The target was a bacterial DUF924 domain-containing protein.

Target sequence: MRDSKQDILHFWFSETEPVQWFQKNPDFDQSIRDRFRLAYTMARDGVCDHWASDADGCLALCLVLDQFPRNMFRDSAEAFATDAKALKTARLGIMRGFDQILPVIKRRFLYLPFEHSESMEDQNRAVELFATMRDDDPLGYEYALRHRDVIERFGRFPHRNAVLGRESTADELIYLSQPGAGF

Starting minibinder sequence: SLKDLTPEQVYELTMKEAEEQGQEEAAALIKARYDKYIAAGGENNPEAKRALKFFLYSYYFRLLRNR

Co-folded model of the target and the binder:
Amino acid sequence: MRDSKQDILHFWFSETEPVQWFQKNPDFDQSIRDRFRLAYTMARDGVCDHWASDADGCLALCLVLDQFPRNMFRDSAEAFATDAKALKTARLGIMRGFDQILPVIKRRFLYLPFEHSESMEDQNRAVELFATMRDDDPLGYEYALRHRDVIERFGRFPHRNAVLGRESTADELIYLSQPGAGF
Amino acid sequence: SLKDLTPEQVYELTMKEAEEQGQEEAAALIKARYDKYIAAGGENNPEAKRALKFFLYSYYFRLLRNR
Repeated sequence: MRDSKQDILHFWFSETEPVQWFQKNPDFDQSIRDRFRLAYTMARDGVCDHWASDADGCLALCLVLDQFPRNMFRDSAEAFATDAKALKTARLGIMRGFDQILPVIKRRFLYLPFEHSESMEDQNRAVELFATMRDDDPLGYEYALRHRDVIERFGRFPHRNAVLGRESTADELIYLSQPGAGF
Repeated sequence: SLKDLTPEQVYELTMKEAEEQGQEEAAALIKARYDKYIAAGGENNPEAKRALKFFLYSYYFRLLRNR
């Protein structure tokens, strides 16, 4: 019997080189769509909720709900559609101590759902969580601070406005015209 | 392809970028992390290798965004 959560983890942490996490690559994105579109649909629809009963399953569920949509659905609102469910999964995993048994290279993907939230409370939590790993992932901590700064200034991520059908304010348009907007 | 680079090649790539941008603190941190990888067994330690490549690529793309 095939274990979809273990396939997700093996793909992301063994088959995928870390550089691929940082590059926009259409072929990589297509491989995720080809291989994991059904797993995403099942996770979105609640079929995989029981994966959250252990650390690996919780991490796999966060990956498929938070990270994979960003690869599969670029320039679409669908990229963000399951962020709330990913965040709920991450909260449960942290409450159960699952993050503490994961190495930093994996643990960060359990924390990213907080960083992706447009809530100031969640942004503060993301900064706290990444601070616990700052010796091993100082750039992750820097990005957490940068994300929080944007939510503090605008209450939302202006780089998402176009795909979400949200009208940008004048101040957001100035921000969007600057290098580095959208991270 | 960047994914095919050895740990030493990724280190040299990232260090070159830090030095070209005049970022001496970044260069020191990059070197310290590479030295830690060597001390942990280098290529003979797959976990240390993957952690090093994660750190170096994360830093490299941060440096590119500073251009």

All structures and effects on binding were computed from models of the interface, not measured.

## Design 1: K53Q

K53, on the binder's third helix, formed a salt bridge with target E17. With K53Q, the design was predicted to bind worse, and the starting sequence remained the baseline. Q53 lay against target P18, but a neutral amide probably could not make up for the lost charge pair.

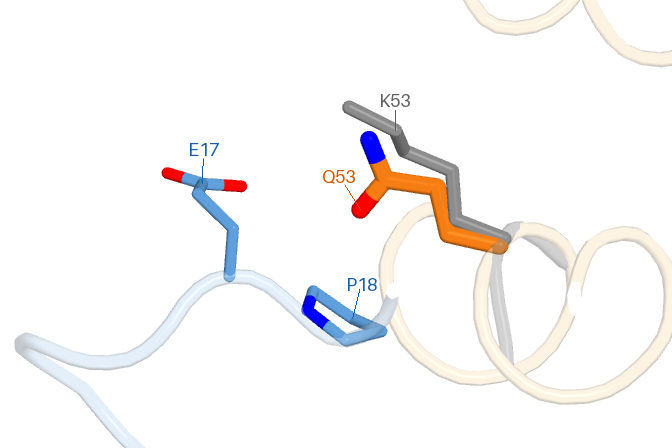
K53Q near target E17 and P18, with the old side chain gray, the new one orange and target residues blue. The close-ups each come from a single predicted structure, whose polar contacts are dashed; some don't hold up in repeat predictions, and the text doesn't count them.

## Design 2: K3Y

K3Y replaced a binder loop lysine that rested against target E17. The design underperformed in silico and was set aside. Y3 touched target V19 and Q20 and hydrogen-bonded to N25, but it left E17, a loss that may have outweighed those gains.

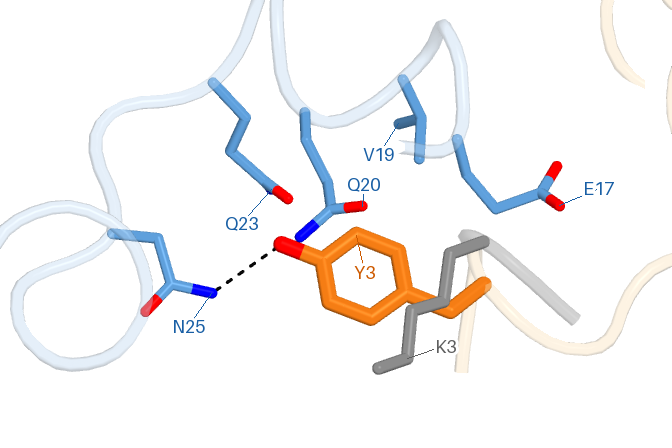
K3Y with target E17, V19, Q20 and N25.

## Design 3: R65W

Binder R65, near the end of helix 3, touched target F183. R65W came out ahead in the prediction and became the baseline. The indole lay against target L139, E142, Y143 and R146, where its broad face plausibly covered more surface than a flexible arginine could. Other contacts shifted too: binder S58 left target F22 and hydrogen-bonded to D137 and the L139 backbone.

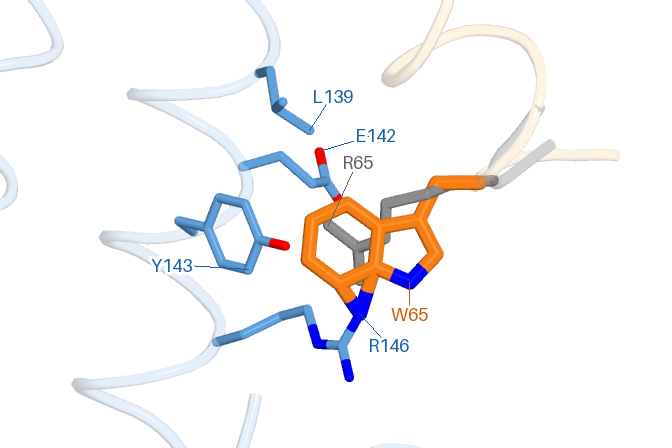
R65W with target L139, E142, Y143 and R146, the old binder laid onto the new pose.

## Design 4: Y57F

Y57F removed the hydroxyl from a helix 3 ring that contacted target V19 and F22. The design was predicted to bind better, and the swap was carried forward. F57 had the same partners, so the contacts did not explain the gain, though a less polar ring may have suited these hydrophobic neighbors.

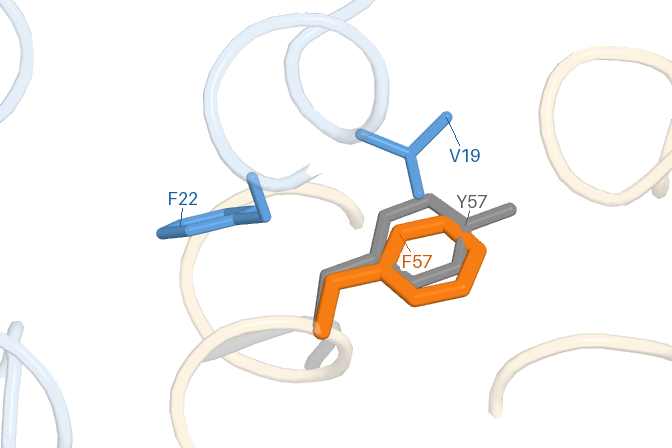
Y57F beside target V19 and F22.

## Design 5: S58E

In the baseline, S58 on helix 3 hydrogen-bonded to target D137 and the L139 backbone. S58E came out far behind in the prediction and was dropped. E58 touched target F22 and L139 and formed a salt bridge with R108, but it lost the serine's hydrogen bonds and sat close to D137. That loss, with repulsion between the acids, probably outweighed the new bridge.

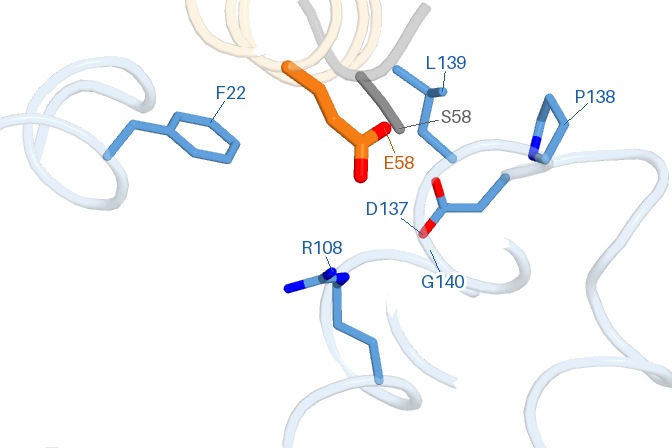
S58E among target F22, R108, D137 and L139.

## Design 6: F54E

F54 on helix 3 sat among target P18, W21, F22, I105, R108 and D137. The F54E design was predicted to bind far worse and was not kept. No reliable pose emerged, so new contacts could not be assigned. A carboxylate was presumably a poor match for this largely hydrophobic pocket.

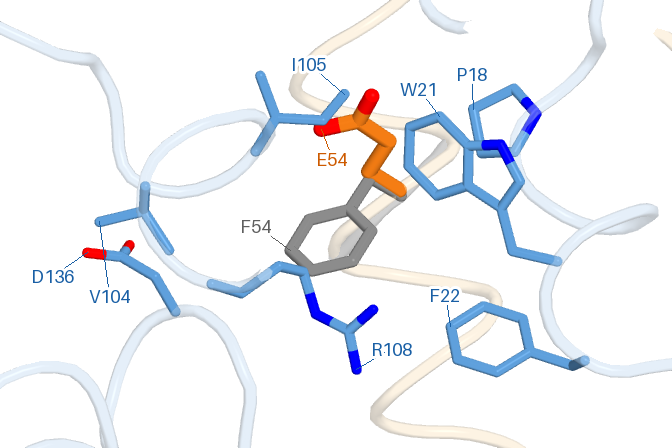
F54E laid onto the earlier design's pose, with target P18, W21, F22, I105 and R108.

## Design 7: R50E

R50E reversed the charge of a helix 3 arginine that hydrogen-bonded to the target backbone at F13 and T16 and leaned on F13 and P18. It underperformed by a wide margin in silico, so R50 stayed. E50 touched only target I105. Glutamate cannot donate hydrogen bonds to backbone carbonyls as arginine does, which likely accounted for the decline.

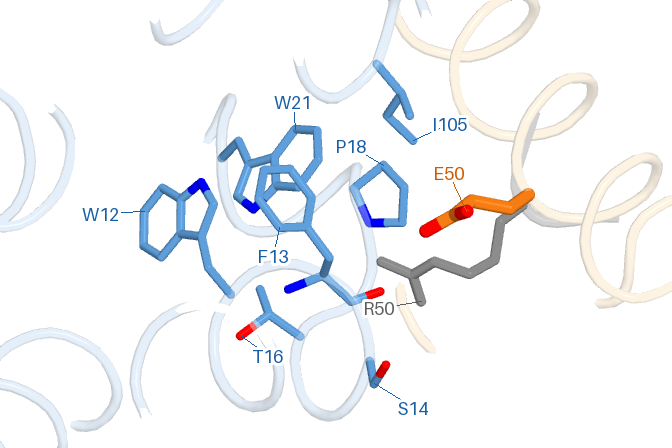
R50E with target F13, T16, P18 and I105.

## Design 8: K3E

The binder's loop residue K3 now contacted target E17 and Q20. K3E left predicted binding about the same, and the baseline stood. E3 still touched E17, suggesting that this contact owed little to charge.

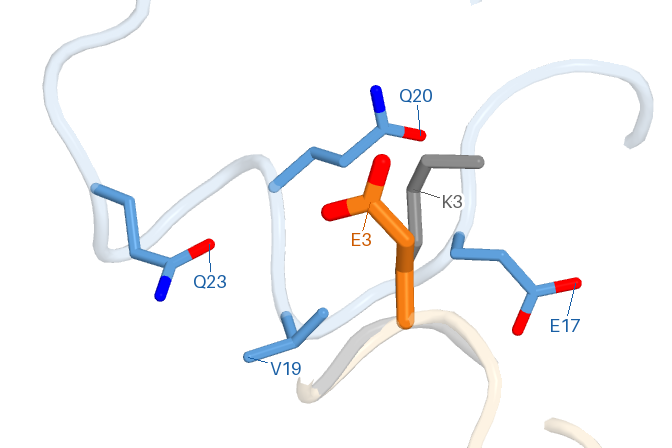
K3E near target E17, V19 and Q20.

## Design 9: Y59W

Y59W enlarged a helix 3 aromatic residue that rested on target P138. The design was predicted to bind far better and became the baseline. W59 kept the P138 contact and added a hydrogen bond to the backbone of target D135. Elsewhere, binder L29 met D135, and binder R50 gained a hydrogen bond to the target backbone at S14. The indole likely helped by combining a flat surface for the proline with a well-placed NH donor.

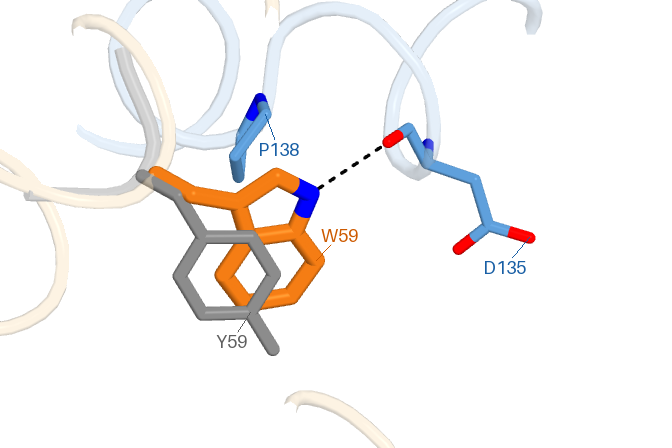
Y59W beside target D135 and P138.

## Design 10: F54L

F54L put an aliphatic side chain in place of the binder ring surrounded by target P18, W21, F22, I105, R108 and D137. The prediction placed it far behind the baseline, and F54 was retained. L54 still reached W21, F22, I105 and R108 but missed P18 and D137. Hydrophobicity alone seemed insufficient without the ring's size and shape.

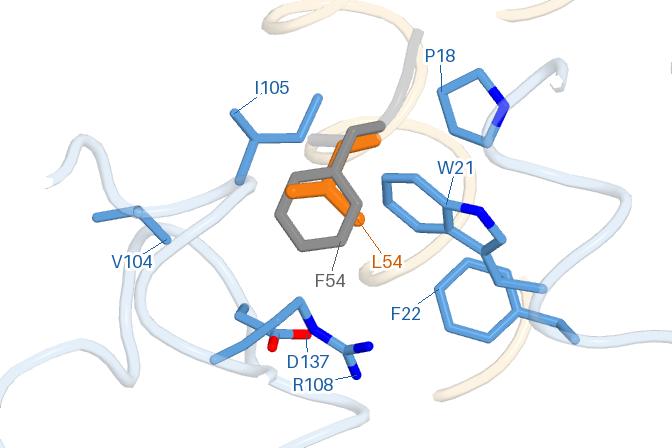
F54L among target P18, W21, F22, I105, R108 and D137.

## Design 11: A51S

A51 on helix 3 only grazed target I105. A51S performed about level with the baseline in silico and was not adopted. S51 made the same glancing contact, so the added hydroxyl probably had little to gain or disturb.

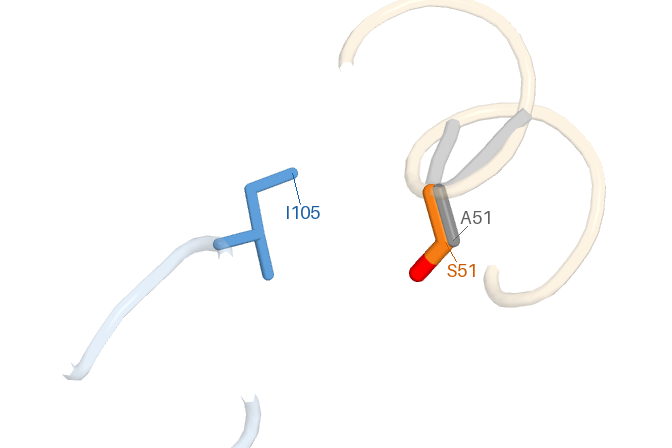
A51S beside target I105.

## Design 12: W59F

Binder W59 lay on target P138 and hydrogen-bonded to the D135 backbone. With W59F, the design was predicted to bind far worse, so tryptophan stayed. F59 still touched P138 but had no donor for D135, and the contacts of binder L29 with D135 and binder R50 with the S14 backbone also disappeared. Binder R33 picked up a hydrogen bond to the D135 backbone, apparently without compensating for the indole.

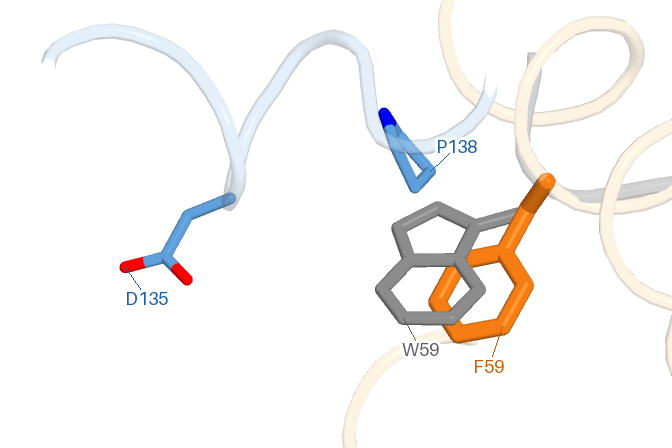
W59F with target D135 and P138.

## Design 13: K3P

K3P introduced a rigid residue into the binder loop, where lysine touched target E17 and Q20. The design came out roughly even in the prediction and was not carried forward. P3 contacted target E17 and V19, suggesting that a long, flexible side chain was unnecessary here.

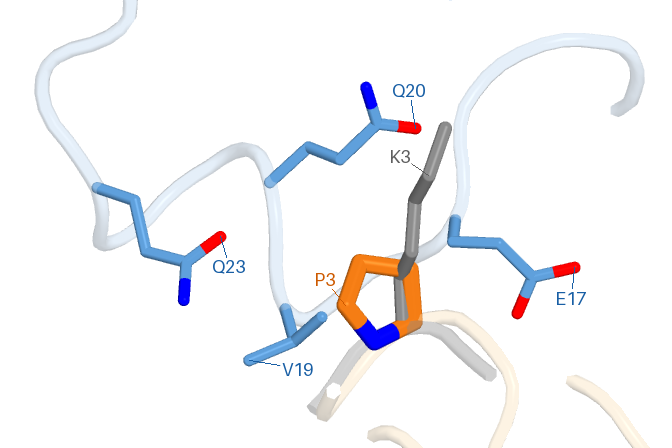
K3P near target E17, V19 and Q20.

## Design 14: F55K

F55 on helix 3 lay against target D136. Predicted binding was essentially unchanged by F55K, and the baseline kept phenylalanine. K55 maintained the contact and added a salt bridge to D136. The charge pair may simply have offset the lost ring surface.

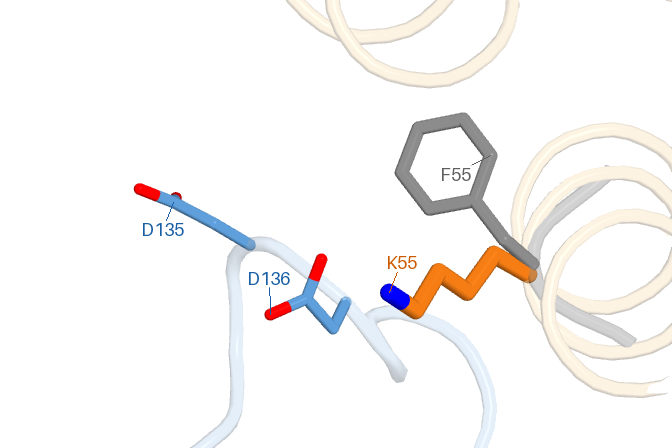
F55K beside target D135 and D136.

## Design 15: K3R

K3R preserved the positive charge of the binder loop residue next to target E17 and Q20. In silico it roughly matched the baseline, which stayed in place. R3 kept those partners and also reached target V19, but extra contact from this loop seemed to count for little.

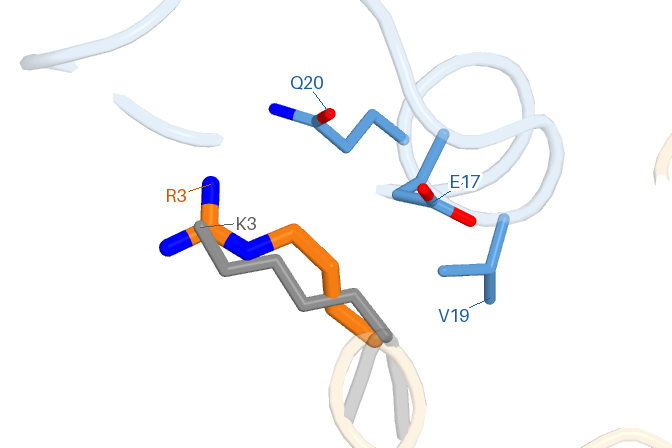
K3R with target E17, V19 and Q20.

## What the predictions favored

The best design overall was Y57F+Y59W+R65W, which was predicted to bind far better than the starting minibinder and had a confidently modelled interface.

Final sequence: SLKDLTPEQVYELTMKEAEEQGQEEAAALIKARYDKYIAAGGENNPEAKRALKFFLFSWYFRLLWNR

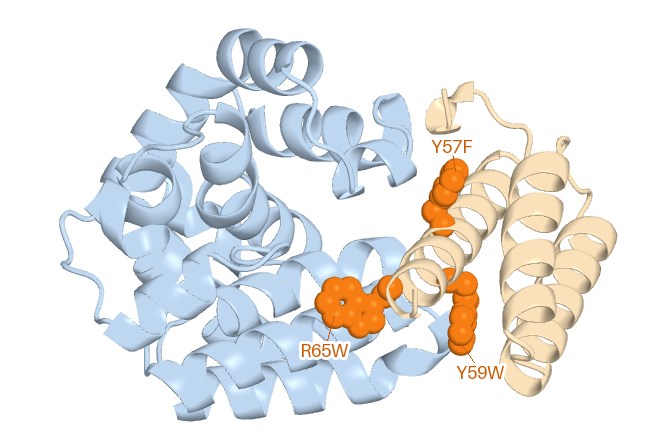
The final complex, with the target pale blue, the binder pale orange and the side chains changed by Y57F+Y59W+R65W as orange spheres.

Binder helix 3 carried most of the modelled interface. The predictions favored phenylalanine at 54 in the pocket around target W21, F22 and I105, phenylalanine at 57 beside V19, and tryptophan at 65 against E142 and R146. They also favored hydrogen bonds to the target backbone: arginine at 50 for F13, S14 and T16, a small serine at 58 for L139, and tryptophan at 59 for D135. Lysine at 53 supplied a salt bridge to target E17. Binder F61 and R62 also lined the interface but were never varied.

The swaps to avoid, by predicted binding, were above all glutamate at 50, 54 or 58, leucine at 54 and phenylalanine at 59, with smaller penalties for glutamine at 53 and tyrosine at 3. Position 3 otherwise tolerated either charge or proline, each of which stayed in touch with target E17, while 51 accepted serine and 55 accepted lysine. Overall, the predictions favored well-fitted aromatic rings and hydrogen bonds to the target backbone over added salt bridges.